# Fitting a nanobody to a bacterial VOC domain-containing protein

The surface this nanobody covers is a patch of strands and loops on a bacterial VOC domain-containing protein. The strands offer a tryptophan, leucines, charged side chains and backbone groups available for hydrogen bonding. The nanobody meets them mainly with its first two binding loops, CDR1 and CDR2, while its framework and third loop, CDR3, lie mostly against the target's loops.

Target sequence: MIDHFEIKVVDVNACVGFYSKVLTPLGIELKWSDEAAAGFGLVGEPNTRFLIEKGAQSAPCHIAFKANDKASVEAFHKAGIEAGFTCNGEPGLREHYAPNYYAAFLYDPDGNNIEAVVYL

Starting nanobody: QLQLQESGPGLVKPSETLSLTCTVSGGPVLVRGYFESWIRQPPGKGLEWIGHISYSGITNYNPSLKNRVTISVDTSKNQFSLKLSSVTAADTAVYYCARTDPFFGEIDSRGQGTLVTVSS

The two are predicted to dock like this:
């Protein structure tokens, strides 16, 4: 579907801290970073699939990352909360979206709505 | 013109550590926007990604090898290295060092390859 995706962020280091913690339970890891940008991708692949780059943010976006199971959705949210980030939806079913839609939501440092989702 | 060349022992005993060095000439080791990578090809099989190191020093490894792999850089010698511990016959392969693209995994430059045989 999407091969790779990039967003602009105001503070690369703060966002690296957020994404490194919350994406690890989803099998996603930091591949490279510097002061201007960072790239993330799947464990076991060399490729960069998700990027952040320093720049002005015009409007917050919404990104849903696919989780492998219910426990990974829960670990995504727990990692963010324990690191002091803001909840935007606790792990749970969202039946009005779809049957068996299990998801959790966090705000990143720029206010982007970051979701982990699995269909049970 | 950029050149990469592998060096190291061609024969390693089981349970020992395979150690290879890639010498970079015609340009510096570690270039922004690229990975320094190790790849191997077991007999009769396709290429297998071992791991890489980014310009900023972030390492990522194939999970099937993760606990046995270390990739490091020596900028003073313009080299990067592979250590693979606790080898078995399954680690017999042609080993390549390469400079790779972080988005597509395409090989920008590659060494000639060196056969390493794991045998008593």
């Amino acid at each position: 579907m999407i091969d790779h995706f990039e967003i602009k962020v105001v503070d690369v280091n703060a966002c690296v801290g957020f994404y490194s913690k919350v994406l690890t339970p989803l099998g996603i890891e930091l591949k490279w970073s510097d002061e201007a940008a960072a790239g993330f991708g799947l464990v076991g692949e060399p490729n960069t699939r998700f990027l952040i780059e320093k720049g002005a943010q015009s409007a917050p976006c919404h990104i849903a990352f696919k989780a492998n199971d219910k426990a990974s959705v829960e670990a995504f949210h727990k990692a963010g909360i324990e690191a002091g980030f803001t909840c935007n939806g606790e792990p749970g079913l969202r039946e009005h979206y779809a049957p068996n839609y299990y998801a959790a939501f966090l705000y990143d440092p720029d206010g982007n709505n970051i979701e982990a989702v699995v269909y049970l | 013109q950029l050149q990469l060349q592998e060096s190291g022992p061609g024969l390693v005993k089981p349970s020992e550590t395979l150690s290879l060095t890639c010498t970079v000439s015609g340009g510096p080791v570690l270039v922004r926007g690229y990975f320094e990578s190790w790849i191997r090809q077991p007999p009769g099989k396709g290429l297998e990604w071992i791991g890489h190191i980014s310009y900023s020093g972030i390492t990522n490894y194939n999970p099937s090898l993760k606990n046995r792999v270390t990739i490091s850089v020596d900028t003073s010698k313009n080299q990067f290295s592979l250590k693979l511990s606790s080898v078995t016959a399954a680690d017999t392969a042609v080993y390549y060092c390469a400079r790779t693209d972080p988005f597509f995994g395409e090989i920008d430059s590659r060494g000639q390859g060196t056969l390493v045989t794991v045998s008593s």

All structures and binding outcomes here are computed rather than measured. Residues are numbered sequentially along each chain, not by an antibody scheme. Each candidate makes one replacement in the nanobody and is compared with the baseline, the best design so far.

## Ile58 to Gln

Ile58 in CDR2 rests against the target's Leu30, Lys31, Trp32 and Ser33. What happens to binding when it becomes Gln?

Prediction: It likely goes down sharply. The candidate has no reliable modelled pose. A polar amide is probably a poor substitute for a branched hydrocarbon lying along this strand.

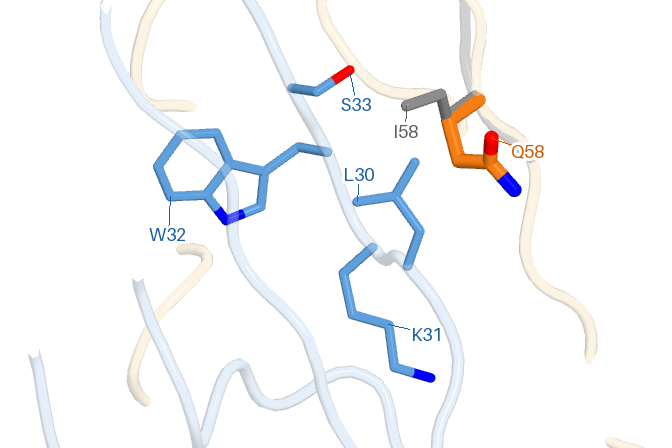
Ile58 to Gln, with the old side chain gray, the new one orange, and target Leu30, Lys31, Trp32 and Ser33 blue. The close-ups each come from a single predicted structure, whose polar contacts are dashed; the discussion ignores those that don't recur across predictions.

## Phe103 to Leu

Phe103 in CDR3 touches target Thr48 and Leu51, and its backbone hydrogen-bonds to target Asn47. Does the Leu variant show enhanced affinity over the baseline?

Prediction: No, computed affinity is comparable, and Phe stays. Leu contacts target His4 instead, while the nanobody's Ile58 loses touch with target Lys31. Another hydrophobic side chain seems to serve about equally well.

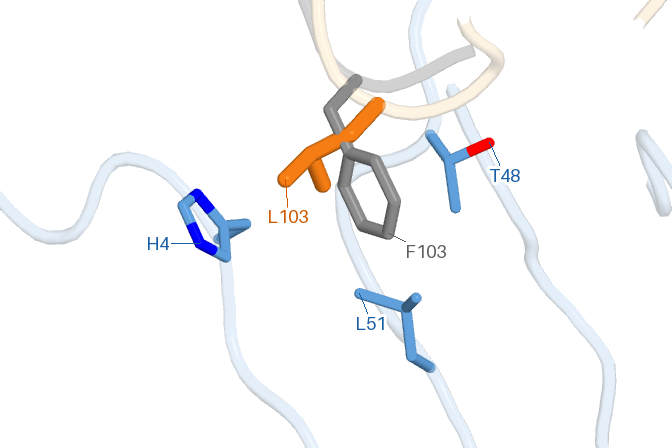
Phe103 to Leu, with target His4, Thr48 and Leu51.

## Phe35 to Ile

Phe35 in CDR1 lies against target Lys31 and Trp32. Does replacing it with Ile leave binding intact?

Prediction: No, it is expected to impair binding severely, and no dependable pose emerges. Ile is hydrophobic too, but probably cannot match the ring's reach and flat face against these long side chains.

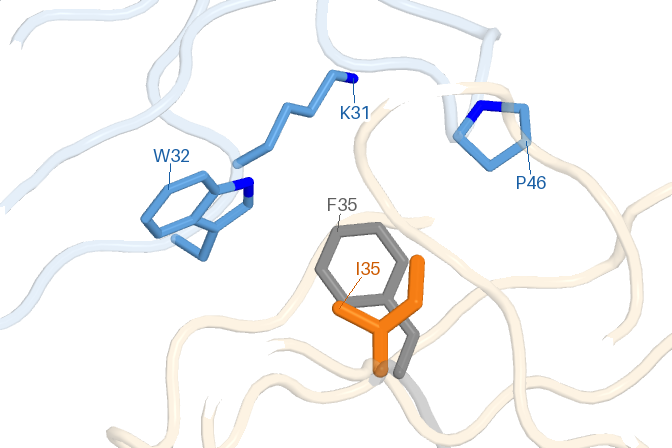
Phe35 to Ile, with target Lys31, Trp32 and Pro46.

## Asn60 to Tyr

Asn60 in CDR2 nestles against target Glu29 and Lys31, hydrogen-bonding to that glutamate and to the backbone of target Leu30. What does Tyr here do to binding?

Prediction: It greatly weakens predicted binding, leaving the nanobody's placement uncertain. A bulky ring presumably cannot reproduce the small amide's close-range hydrogen bonds.

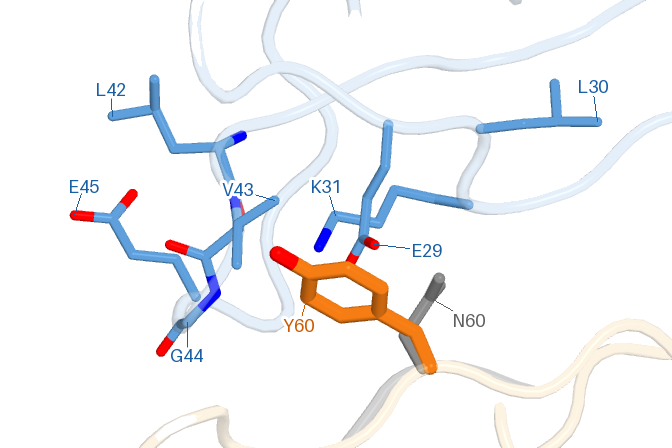
Asn60 to Tyr, laid onto the baseline's pose, with target Glu29 through Lys31 and Leu42 through Glu45.

## Pro102 to Thr

Pro102 in CDR3 hydrogen-bonds through its backbone to target Thr48, including that residue's backbone. What happens to binding in the Thr variant?

Prediction: It likely goes up, and Thr102 joins the baseline. Thr meets target Trp32 and keeps a bond to Thr48, though not the one between backbones. Elsewhere, the nanobody's Arg32 gains a salt bridge to target Glu35, and Phe103 stops leaning on target Thr48. The added tryptophan contact and a freer backbone may outweigh the losses.

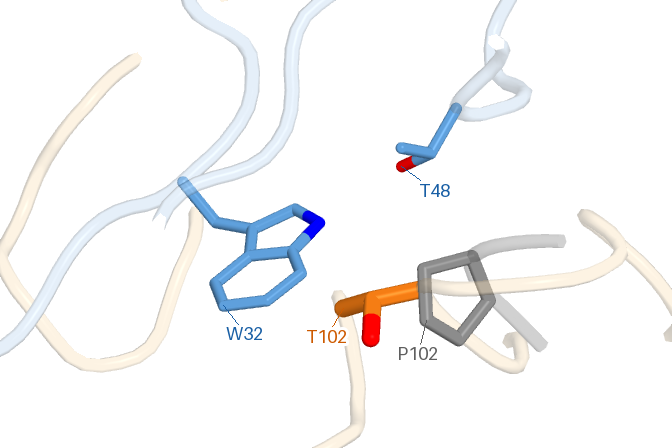
Pro102 to Thr, with target Trp32 and Thr48.

## Arg32 to Trp

Arg32 in CDR1 now forms salt bridges with target Asp34 and Glu35, resting against the former. Does Trp at this nanobody position enhance affinity over the baseline?

Prediction: No, modelled affinity is greatly diminished. The new ring only grazes target Asp34, and both salt bridges disappear. Bulk apparently cannot stand in for positive charge beside these acids.

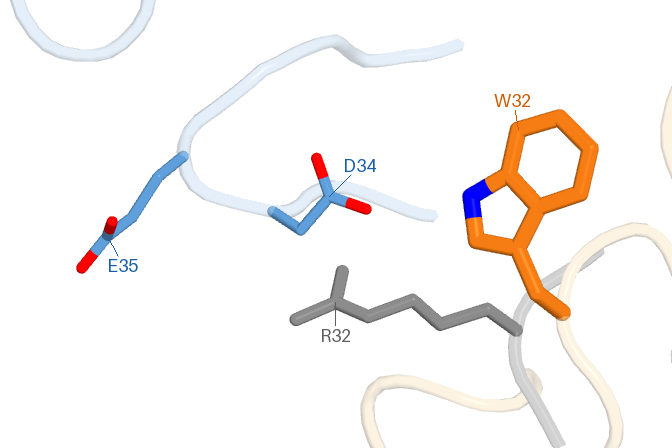
Nanobody Arg32 to Trp, with target Asp34 and Glu35.

## Arg32 to Asn

The same Arg32, paired with target Asp34 and Glu35, becomes a small polar residue. Does Asn leave binding intact?

Prediction: No, it impairs predicted binding. Asn makes only faint contact with target Asp34. Since both neutral replacements lose ground, arginine's charge and reach are probably what count.

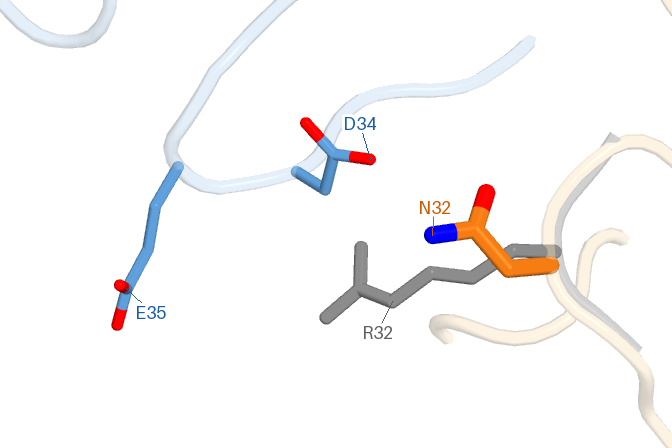
Arg32 to Asn, with target Asp34 and Glu35.

## Asn60 to Ile

Asn60 still hydrogen-bonds to target Glu29 and the Leu30 backbone, and touches target Lys31. What does replacing it with Ile do to binding?

Prediction: It weakens computed binding substantially, with no trustworthy pose. Ile is much nearer to Asn in size than Tyr is, which suggests that the missing amide is their shared problem.

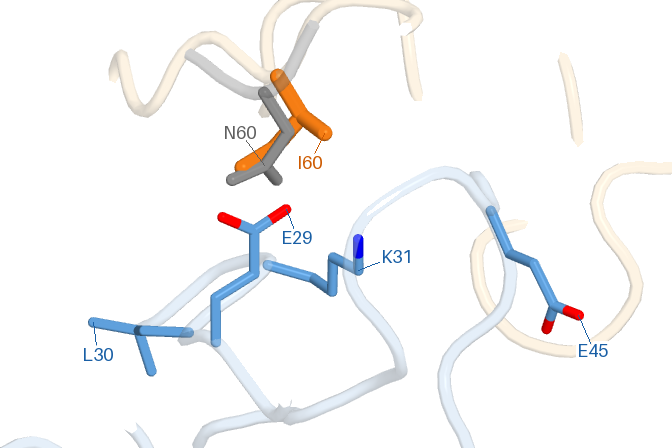
Asn60 to Ile, with target Glu29, Leu30, Lys31 and Glu45.

## Phe103 to Pro

In the current baseline, Phe103 sits against target Leu51. What happens to binding in the Pro variant?

Prediction: It likely drops steeply, and the complex cannot be modelled with confidence. Leu was tolerated earlier, so losing the ring is an unlikely explanation by itself. Proline restricts the backbone and removes its amide hydrogen, which may distort CDR3.

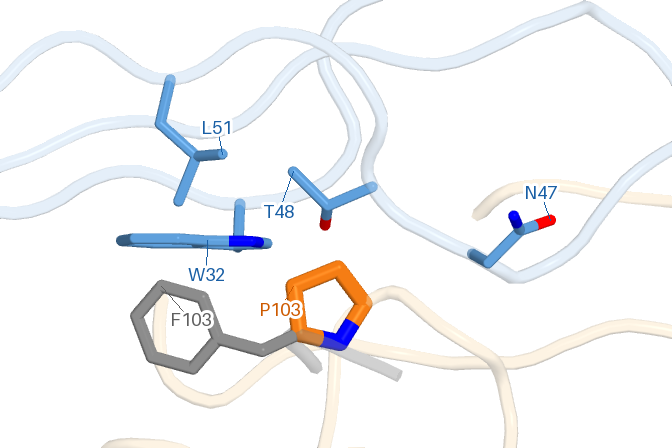
Phe103 to Pro, laid onto the baseline's pose, with target Trp32, Asn47, Thr48 and Leu51.

## Ile58 to Gln, alongside Thr102

With Thr102 in the nanobody, Ile58 covers target Leu30, Lys31 and Trp32. Does Gln in this setting enhance affinity over the baseline?

Prediction: No, expected affinity is diminished. Gln still reaches target Leu30 and Lys31 but lets go of Trp32. The penalty is milder than before, yet again points to a preference for nonpolar contact here.

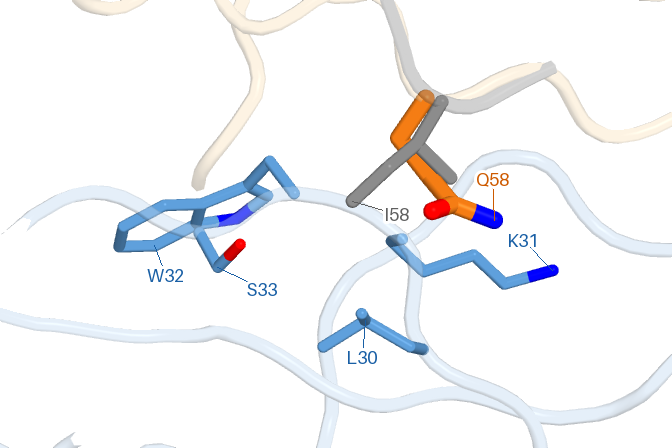
Ile58 to Gln, with target Leu30 through Ser33.

## Ser56 to His

Ser56 in CDR2 hydrogen-bonds to the backbone of target Ser33. Does replacing it with His leave binding intact?

Prediction: No, it likely impairs binding. His keeps the bond and settles against target Asp34, while the nanobody's Arg32 loses its close packing there. The larger ring may be competing with arginine for space.

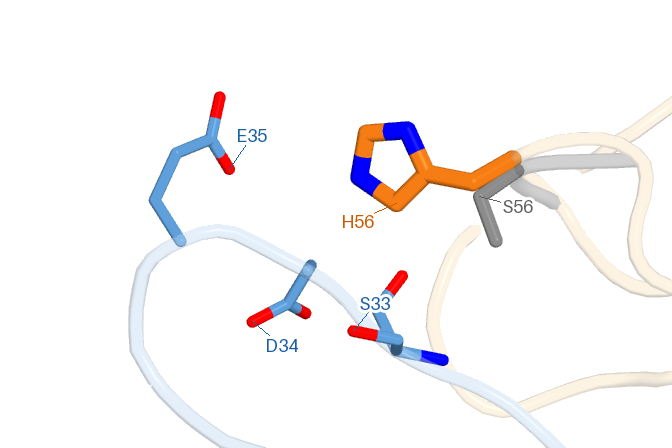
Ser56 to His, with target Ser33, Asp34 and Glu35.

## Ile58 to Phe

Ile58, lying along target Leu30, Lys31 and Trp32, becomes a larger hydrophobic residue. What does Phe do to binding?

Prediction: It is expected to weaken binding greatly, and no convincing pose is found. Hydrophobicity alone seems insufficient, as the ring may not fit where the compact Ile does.

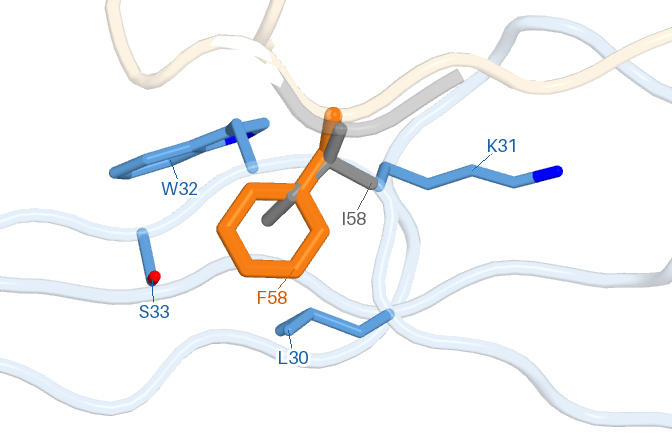
Ile58 to Phe, with target Leu30 through Ser33.

## Phe104 to Thr

Phe104 in CDR3 only brushes target His4 and Asn47. What happens to binding when it becomes Thr?

Prediction: It likely goes up, and Thr104 is carried forward. Thr has just a glancing contact with target Asn47, and the nanobody's Arg32 loses its salt bridge to target Glu35, so the contacts do not explain the gain. Shedding a large, little-used ring may help the loop settle.

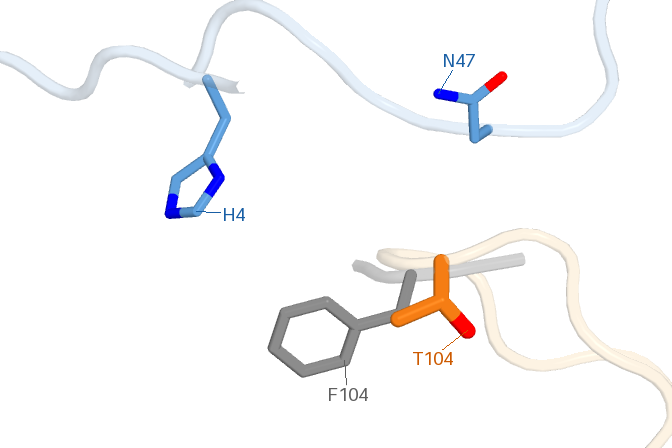
Phe104 to Thr, with target His4 and Asn47.

## Gly105 to Gln

Gly105 in CDR3 lies just within reach of target Pro46 and Asn47. Does the Gln variant show enhanced affinity over the baseline?

Prediction: No, predicted affinity is diminished. Gln presses against both residues and hydrogen-bonds to the backbone of target Pro46, but the nanobody's Phe103 loses a backbone-to-backbone bond that it makes with target Thr48 in the baseline. Glycine may permit a loop shape worth more than the added contacts.

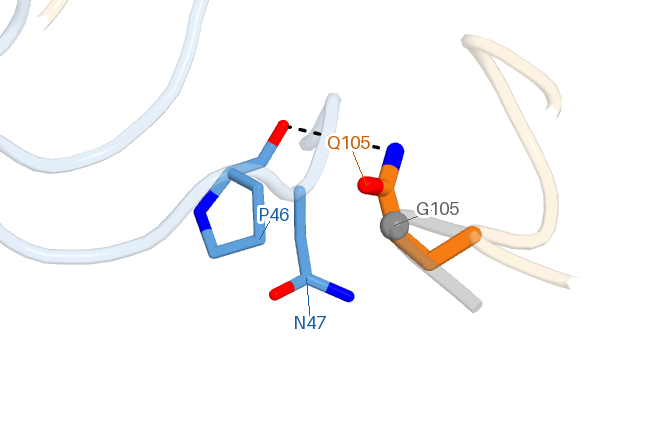
Gly105 to Gln, with target Pro46 and Asn47.

## Ser54 to Val

Ser54 in CDR2 is tucked against target Trp32. Does replacing it with Val leave binding intact?

Prediction: No, modelled binding suffers badly. Val still touches the tryptophan, but the nanobody's Asn60 trades its hydrogen bond to target Glu29 for one to the backbone of target Lys31. The extra bulk may nudge CDR2 out of alignment.

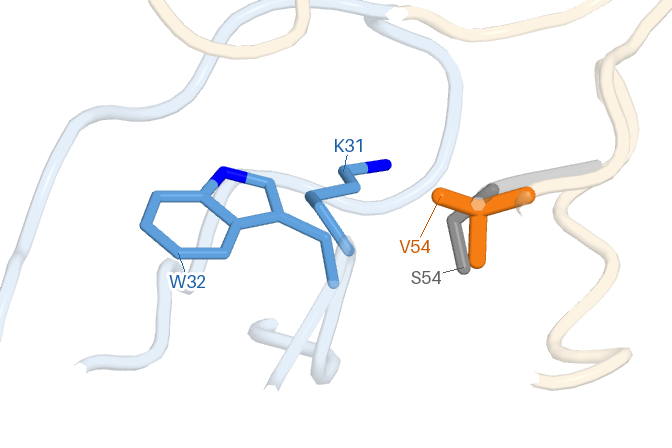
Ser54 to Val, with target Lys31 and Trp32.

## Ile58 to Phe, alongside Thr102 and Thr104

With both CDR3 replacements present, Ile58 still contacts target Leu30, Lys31 and Trp32. What does Phe do to binding in this setting?

Prediction: It sharply weakens computed binding. The ring meets target Leu30 and Trp32 but misses Lys31, again suggesting a mismatch of shape.

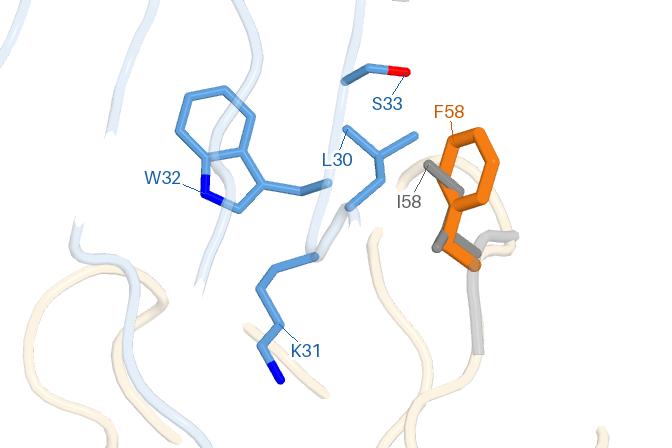
Ile58 to Phe, beside target Leu30, Lys31, Trp32 and Ser33.

## Ser56 to Thr

Ser56 retains its hydrogen bond to the backbone of target Ser33. What happens to binding in the Thr variant?

Prediction: It likely goes up, and Thr56 enters the baseline. The bond persists, while the nanobody's Tyr55 gains contact with target Asp34 and its Ile58 with target Ser33. Thr keeps the hydroxyl and adds only a methyl group, which may steady CDR2 without the crowding suspected for His.

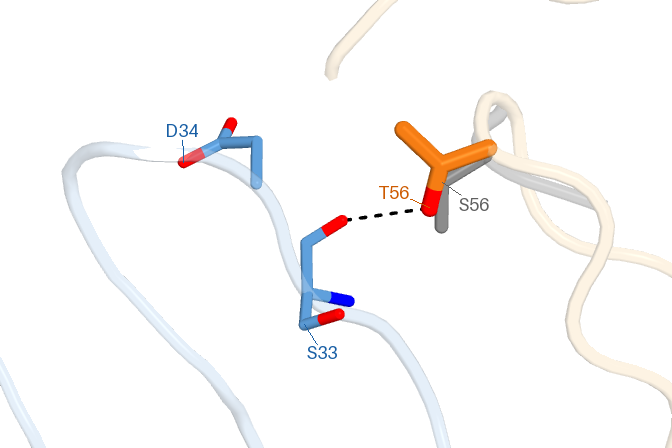
Ser56 to Thr, with target Ser33 and Asp34.

## Phe103 to Arg

Phe103 now rests on target His4 and Leu51 and shares a backbone-to-backbone hydrogen bond with target Thr48. Does the Arg variant show enhanced affinity over the baseline?

Prediction: No, expected affinity is comparable, so Phe remains. Arg forms a salt bridge with target Glu6 and lies against target Trp32 and Leu51, while the nanobody's Arg32 regains its bridge to target Glu35. These gains may merely offset the lost contacts with target His4 and Thr48.

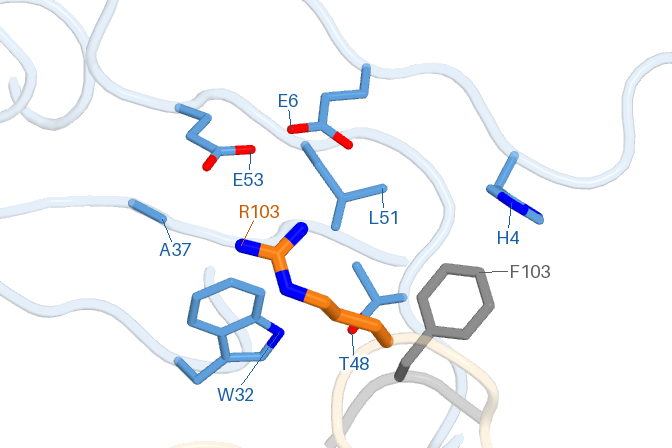
Phe103 to Arg, with target residues including His4, Glu6, Trp32, Thr48 and Leu51.

## The resulting design

The best design combines Ser56 to Thr, Pro102 to Thr and Phe104 to Thr. It is predicted to bind far better than the starting nanobody, with a confidently modelled interface.

Final nanobody: QLQLQESGPGLVKPSETLSLTCTVSGGPVLVRGYFESWIRQPPGKGLEWIGHISYTGITNYNPSLKNRVTISVDTSKNQFSLKLSSVTAADTAVYYCARTDTFTGEIDSRGQGTLVTVSS

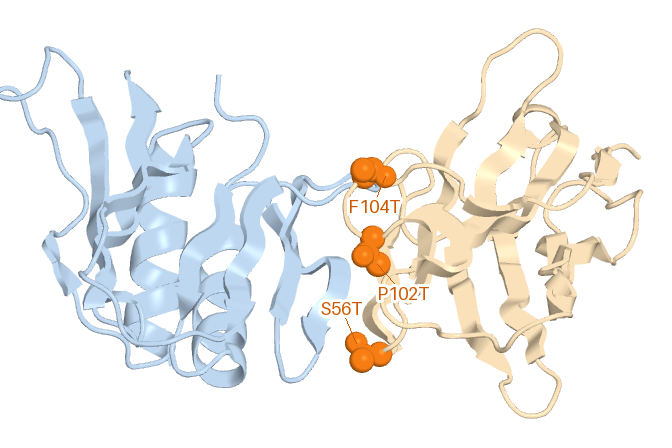
The final complex, with the target pale blue, the nanobody pale orange and the side chains that differ from the start as orange spheres.

## What this target wants from a binder

The predictions favor a close fit along the target's strand from Glu29 to Asp34. On the nanobody, that means an aromatic Phe35, a compact hydrophobic Ile58, the hydrogen-bonding amide of Asn60, and a positive Arg32 facing target Asp34. Small hydroxyl-bearing residues complete the fit: Ser54 and Thr102 against target Trp32, and Thr56 bonded to the backbone of target Ser33.

In CDR3, the predictions accept Phe, Leu or Arg at 103 and prefer Thr to Phe at 104 and Gly to Gln at 105. The nanobody's Trp49, His52 and Pro63 cover the target loop from Val43 to Pro46, and its Tyr55 meets target Trp32 and Asp34, but no candidate tests these positions.

The changes to avoid, by these predictions, are removing the charge at nanobody position 32, the ring at 35 or the amide at 60, crowding 54 or 56, making 58 polar or aromatic, and putting proline at 103. A replacement that adds contacts can still lower predicted binding, so its effect on neighboring residues deserves equal attention.